Shaping a nanobody against ribosomal protein uS10

How can a binder grip a surface that mixes oily side chains with exposed polar backbone? This site on the small ribosomal subunit protein uS10 of Coprothermobacter proteolyticus posed that problem across helix, strand and loop. Nonpolar groups need a close fit, while backbone groups that lose their water need new hydrogen-bond partners.

Target sequence: MSAQRIRIKLRSYDHRLLDQSAKRIVEVAKRTGAKVAGPIPLPTDRRVYCVTRSPHIDKDSREHFEIKMHKRLIDIIDPTQETVSNLMSLELPAGVDIHLKL

Starting nanobody (VHH): EVQLVESGGRLVRTGGSLRLSCAASGRDLGDYLTGWFRQAPGKEREVVAAILVFLGVMWHADFVKGRFTISRDNAKNTVYLQMNSLKPEDTAVYYCAAGGNIFPRREYDYWGQGTQVTVSS

Computed backbone of the complex, before any changes:
Amino acid sequence: MSAQRIRIKLRSYDHRLLDQSAKRIVEVAKRTGAKVAGPIPLPTDRRVYCVTRSPHIDKDSREHFEIKMHKRLIDIIDPTQETVSNLMSLELPAGVDIHLKL
Amino acid sequence: EVQLVESGGRLVRTGGSLRLSCAASGRDLGDYLTGWFRQAPGKEREVVAAILVFLGVMWHADFVKGRFTISRDNAKNTVYLQMNSLKPEDTAVYYCAAGGNIFPRREYDYWGQGTQVTVSS
Repeated sequence: MSAQRIRIKLRSYDHRLLDQSAKRIVEVAKRTGAKVAGPIPLPTDRRVYCVTRSPHIDKDSREHFEIKMHKRLIDIIDPTQETVSNLMSLELPAGVDIHLKL
Repeated sequence: EVQLVESGGRLVRTGGSLRLSCAASGRDLGDYLTGWFRQAPGKEREVVAAILVFLGVMWHADFVKGRFTISRDNAKNTVYLQMNSLKPEDTAVYYCAAGGNIFPRREYDYWGQGTQVTVSS
């Protein structure tokens, strides 16, 4: 029988919120006796925008803007009912996007 | 894909009791966190209770603790909300929702159409 797991993928533009949220999830899981794999950093999604200044038509003078989406993966292995109950009560900031696979 | 149909909403007197049902079709609710939400006129929709159906783990918002109880019947693929000691403040449209997460206050993927509960003085 394979071990029961809850896989949580966290995404945020703010890596500090992301890491704080991941830490809280891991603490709850460990405190309640579940095993934890992660948090594992997943590749950051980067979008870079290049803007040419106008009207001066200076092709060598460019401004770069980037947007980064940070990601973390947490596996909670053999969660107990207490584990799930405590996670359900946990409030995480709105700036952290959470996806879950059971 | 999950389809959710709420039922059981009606007019009741203060102090009365009511049981709402959320019947699911398409998929077994055992794969989902299923929650009850309510929205009163002029107010934001708020989560009332949720259940992770596979494990039977329940969560209730503080404002309904001791009065409302979420439950399930896996054979009927149905989730219930038992509402006791009803107050006029409980008047709202109640929605059933299901999603692939374990956090009751996060977004849910599937929503029912709602059932009206009215509590009169």

All structures and outcomes here were computed, and none was measured in a laboratory. Residues are numbered sequentially along each chain, without an antibody numbering scheme. Every substitution was in the nanobody, and each mutant was built on and compared with the running best, initially the starting design.

1. R105→A/R106→L removed two arginines from the binding loop CDR3. R105 had formed a salt bridge with target E91, while R106 had touched target I98 and hydrogen-bonded to the backbone of target L92, P93 and V96. Predicted affinity fell, and the mutant could not be placed reliably. Neither new side chain could supply those polar bonds, although the paired change left the cost of each unknown.

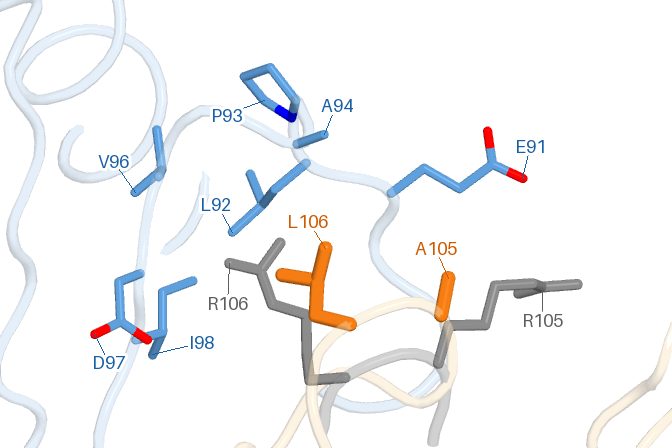
R105→A/R106→L beside target E91, L92, P93 and V96, with old side chains in gray, new ones in orange and target residues in blue. Here and below, any dashes link polar atoms that lie close in one sampled model; only those that persist from model to model count as bonds in the text.

2. I102→F put a ring in CDR3 where isoleucine had rested against target I6, L87 and L100. Predicted affinity fell. No dependable binding geometry emerged, perhaps because phenylalanine, though also nonpolar, was too bulky for that space.

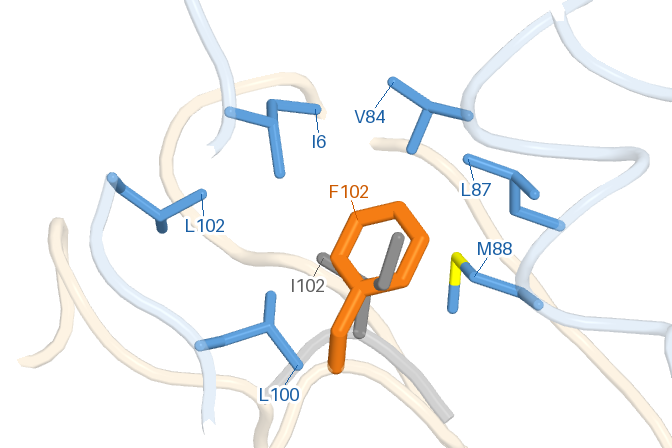
I102→F among target I6, L87 and L100.

3. I102→Y/F103→M changed the same isoleucine along with its neighbor, which had contacted target L87, L92, I98 and L100. The pair lowered predicted affinity and left the complex uncertain. A poorly fitting ring at binder position 102 would explain both this mutant and the preceding one, but methionine may have contributed.

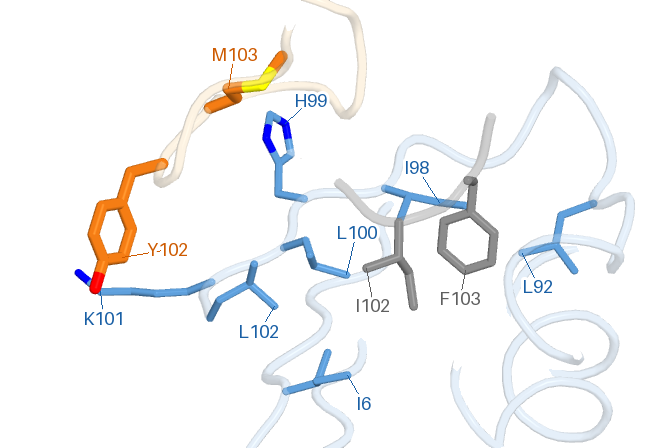
I102→Y/F103→M overlaid on the earlier design's pose, near target I6, L92, I98 and L100.

4. R106→W replaced only the arginine that bonded to the backbone of target L92, P93 and V96. Predicted affinity fell, with no trustworthy placement. Tryptophan has a single side-chain hydrogen-bond donor, probably a poor substitute for arginine's fan of donors.

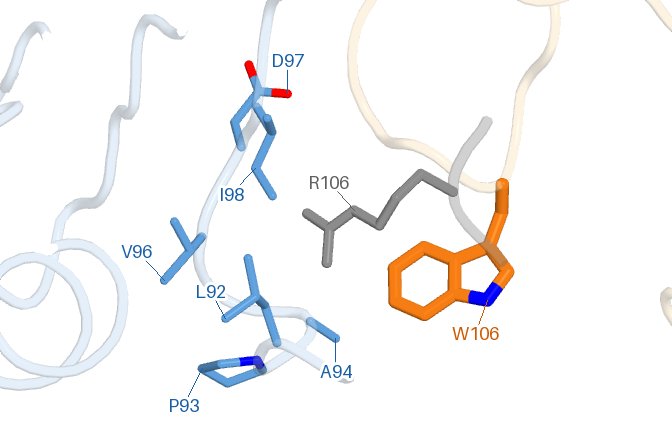
R106→W overlaid on the earlier design's pose, beside target L92, P93 and V96.

5. W59→L shrank a CDR2 side chain that lay against target M88. The result was a fall in predicted affinity. The new contacts were uncertain, but leucine may have covered the methionine less well than the broad ring had.

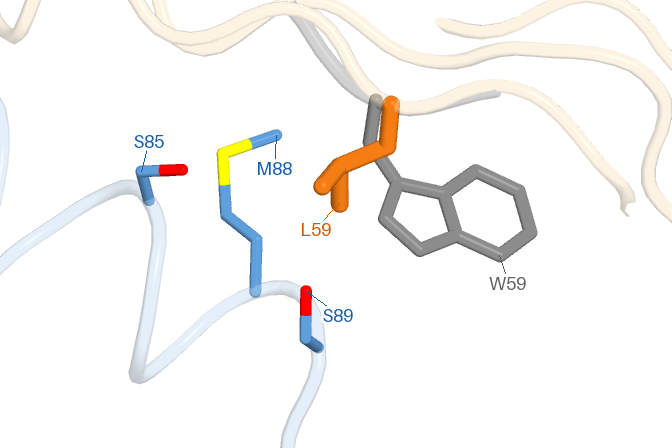
W59→L overlaid on the earlier design's pose, near target S85, M88 and S89.

6. L52→V/F103→Y shortened a CDR2 leucine that grazed target V84, M88 and L102, and added a hydroxyl to the ring facing target L87, L92, I98 and L100. Predicted affinity fell, and the binding arrangement was unresolved. Lost reach or a buried hydroxyl could have been responsible. The starting design remained the running best.

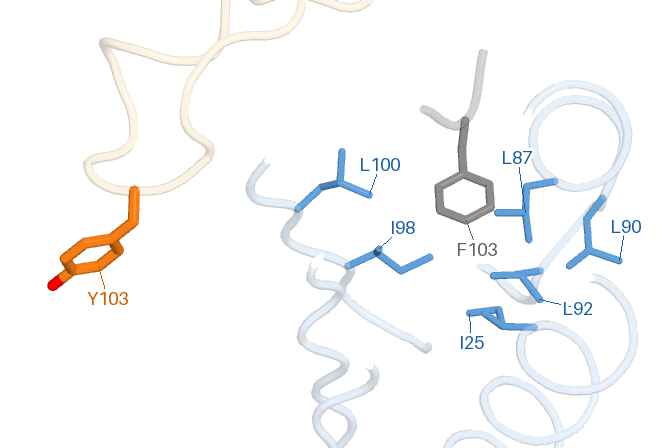
F103→Y overlaid on the earlier design's pose, among target L87, L92, I98 and L100.

7. L55→Y/G100→H altered both loops. In CDR2, L55 had touched target V84 and hydrogen-bonded through its backbone to target Q81; in CDR3, G100 had only brushed target L100. Predicted affinity rose, making this the running best. Y55 kept both interactions and reached target I6, H100 remained in light contact, and binder F103 gained target I25. Broader nonpolar coverage probably helped, but neither substitution could be credited alone.

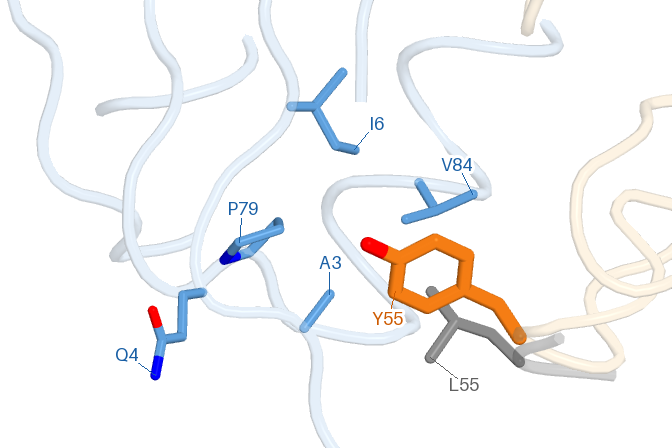
L55→Y near target I6, P79 and V84.

8. R106→F exchanged the arginine, which now lay against target L92 and I98 while retaining its bonds to the target backbone. Predicted affinity fell. Phenylalanine preserved the packing but lost the hydrogen bonds, suggesting that nonpolar contact alone was insufficient here.

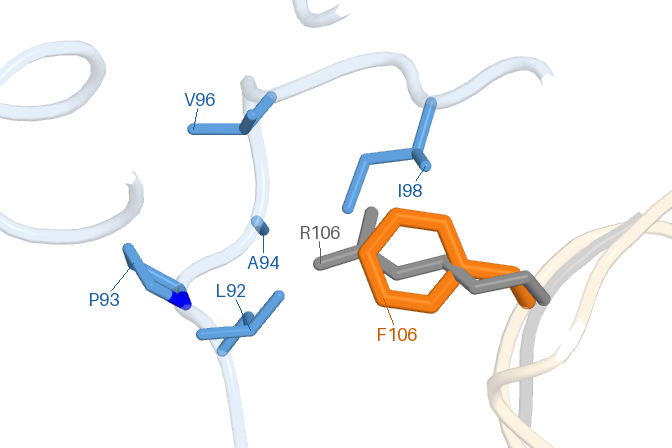
R106→F beside target L92, P93, V96 and I98.

9. R106→Y placed a hydroxyl-bearing ring at the same backbone-binding position. Again predicted affinity fell. Tyrosine touched target I98 and bonded to the backbone of target V96, but one hydroxyl apparently could not replace arginine's wider network.

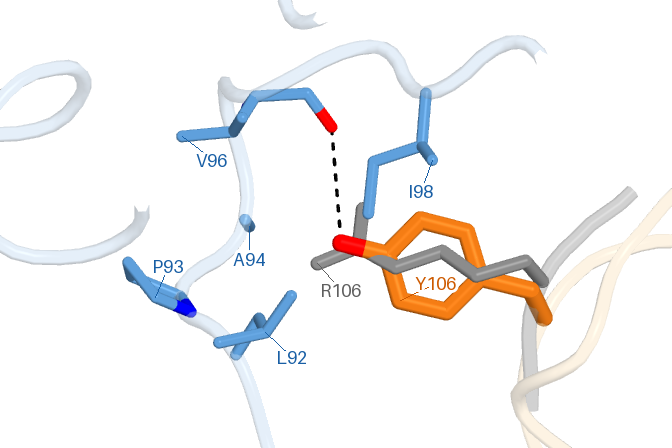
R106→Y beside target L92, P93, V96 and I98.

10. L52→M replaced a branched side chain, by now resting on target M88, with a longer, unbranched one. Predicted affinity rose sharply, and the mutant became the running best. Methionine contacted target V84, M88 and L102, probably because its flexibility let it follow the nonpolar surface. Binder H100 also gained packing against target H99, while binder R105 lost its packing against target E91.

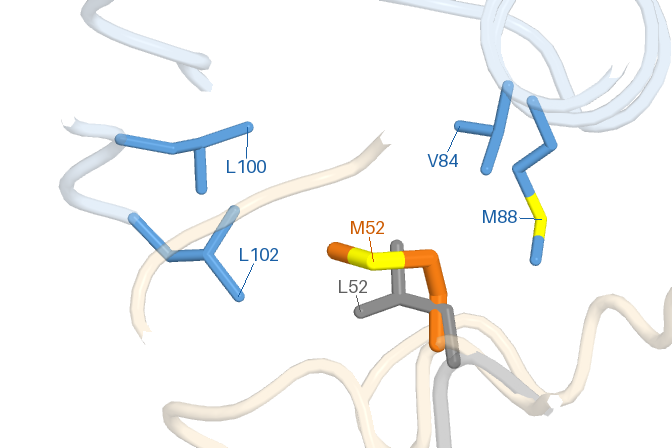
L52→M among target V84, M88, L100 and L102.

11. V57→Y enlarged a CDR2 residue seated on the target helix at Q81, V84, S85 and M88. This lowered predicted affinity. Tyrosine reached target I6 and bonded to the backbone of target P79, but left target S85 and M88. Despite further gains elsewhere, binder M52 lost target V84, and binder Y55 lost target P79 and its bond to target Q81. The ring seemed to disturb neighbors that already fitted well.

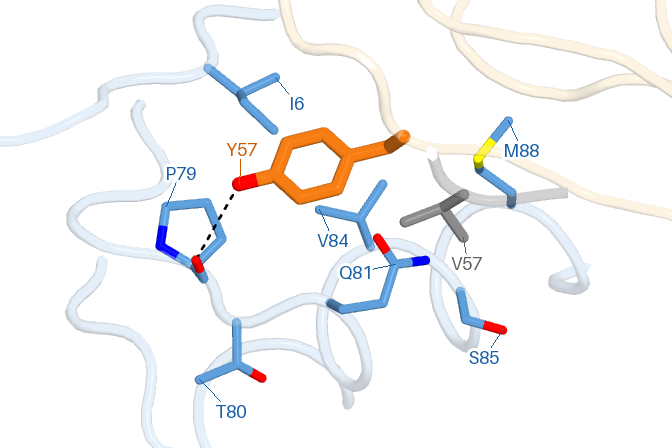
V57→Y near target I6, P79, Q81, V84, S85 and M88.

12. H100→Q removed a ring that leaned on target H99, at a position now sharing a backbone-to-backbone hydrogen bond with target L100. Predicted affinity fell. Glutamine only skimmed target L100, so histidine may have helped hold CDR3 against the target strand.

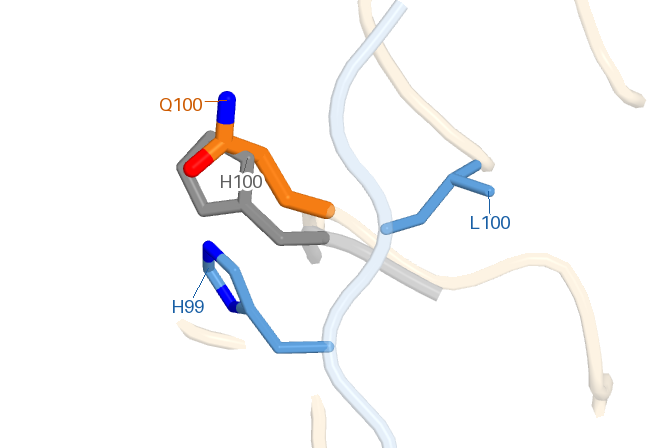
H100→Q beside target H99 and L100.

13. F103→L trimmed a side chain contacting target I25, L87, L90, L92 and I98. Predicted affinity rose, giving a new running best. Leucine kept only target L90, L92 and I98, while binder I102 gained target M88. Binder W59 lost that methionine, and binder R105 lost its salt bridge. The smaller residue may have let CDR3 settle more comfortably, though the contacts alone did not explain the gain.

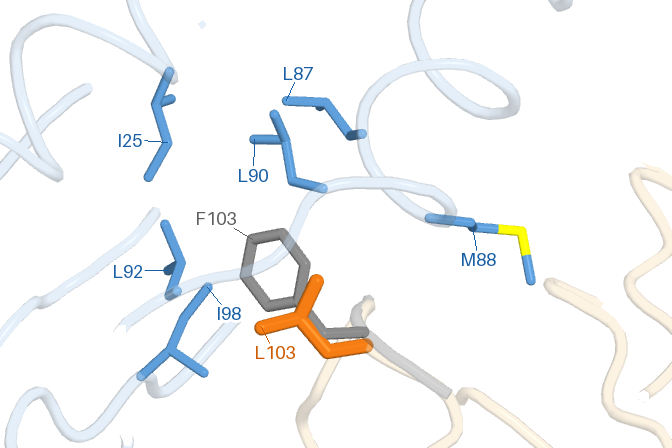
F103→L among target I25, L87, L90, L92 and I98.

14. M52→W introduced a double ring where methionine met target V84, M88 and L102. A steep fall in predicted affinity followed. Tryptophan traded target L102 for target I6 and L100, and other contacts rearranged: binder F54, H100 and I102 lost target M1, H99 and V84, respectively, although CDR3 gained others. Its rigid bulk probably distorted the fit.

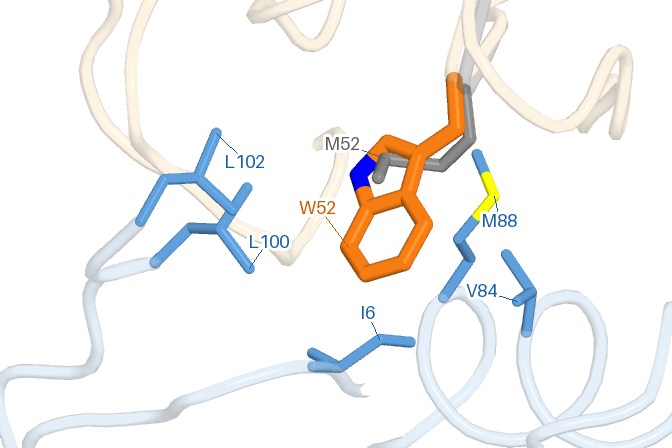
M52→W among target I6, V84, M88, L100 and L102.

15. I51→M changed a CDR2 residue that scarcely reached target M88. Predicted affinity was essentially unchanged, and the running best was retained. Methionine stayed equally peripheral. Binder F54 lost target M1, while binder E107 no longer sat near the like-charged target D97, effects that may have been minor or offsetting.

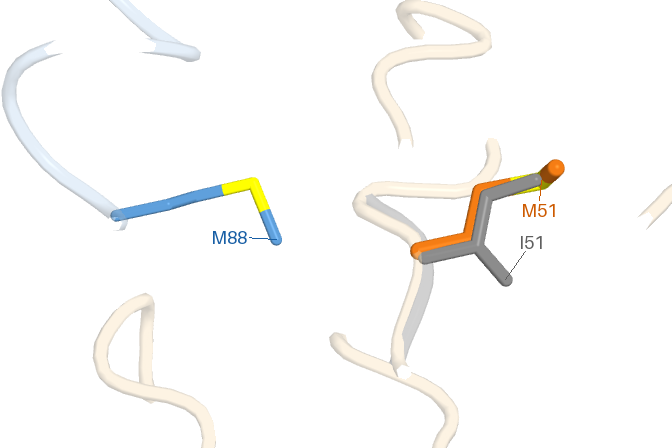
I51→M near target M88.

16. H100→M/N101→R replaced the histidine engaging target H99 and L100, together with an asparagine in faint contact with target I98 and L100. Predicted affinity fell steeply, and no reliable complex was obtained. Losing histidine plausibly contributed, as in the glutamine mutant, but arginine's effect could not be separated.

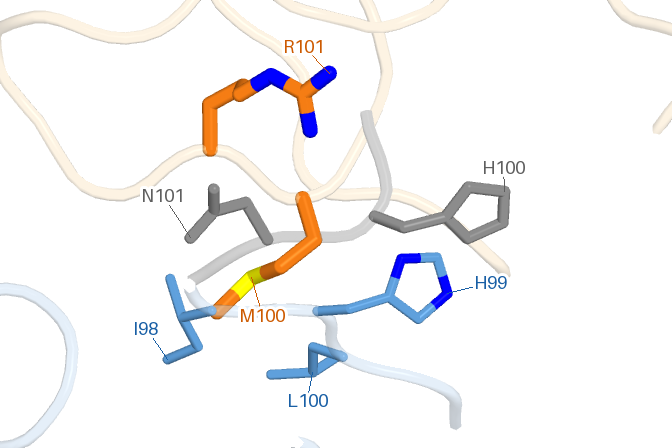
H100→M/N101→R overlaid on the earlier design's pose, beside target I98, H99 and L100.

17. I51→Y put an aromatic residue at the position on the fringe of target M88. Predicted affinity fell sharply. Tyrosine itself made little contact, but the nanobody shifted, and its M52, H100 and I102 lost target L102, H99 and V84, respectively. Since methionine had been tolerated, the larger ring may have upset the support beneath CDR2.

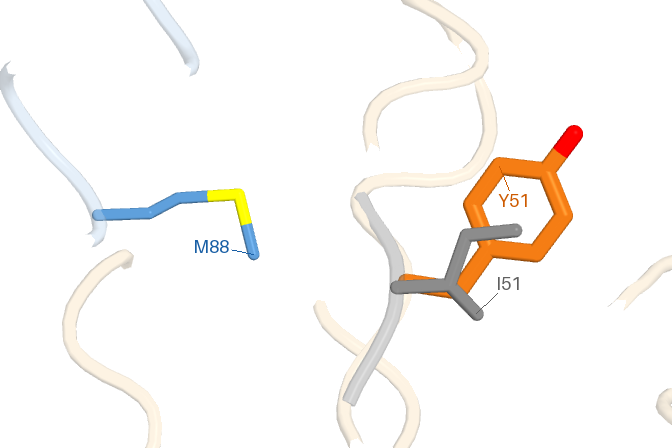
I51→Y near target M88.

The best design overall was mutant 13, carrying L52→M/L55→Y/G100→H/F103→L. Its interface was modelled with confidence, and its predicted affinity was far above that of the start.

Final sequence: EVQLVESGGRLVRTGGSLRLSCAASGRDLGDYLTGWFRQAPGKEREVVAAIMVFYGVMWHADFVKGRFTISRDNAKNTVYLQMNSLKPEDTAVYYCAAGHNILPRREYDYWGQGTQVTVSS

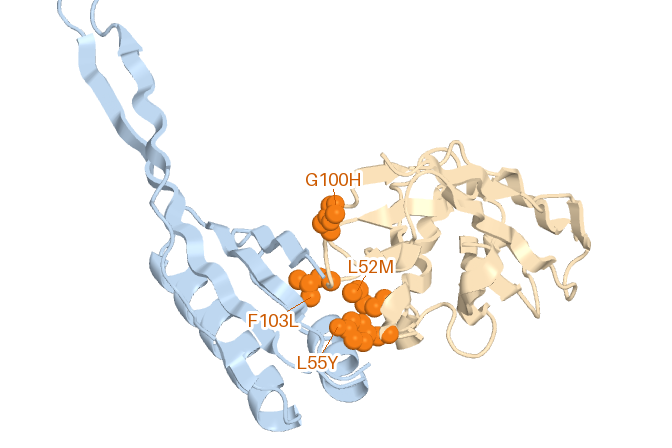
The whole final complex, with the target in pale blue, the binder in pale orange and side chains that differ from the start as orange spheres.

Against this target, the predictions favored closely fitted nonpolar side chains bordered by hydrogen bonds involving backbone. In CDR2, that meant flexible methionine at 52 and compact valine at 57 over target V84 and M88, with tyrosine at 55, whose benefit was seen only together with histidine at 100. In CDR3, it meant that histidine along the target strand, branched aliphatic residues at 102 and 103, and arginine at 106 to bond with the target's loop backbone. The predictions disfavored aromatic replacements at binder positions 51, 52, 57, 102 and 106, even where these added contacts. They also argued against replacing H100 and, at least in the starting design, against shrinking W59.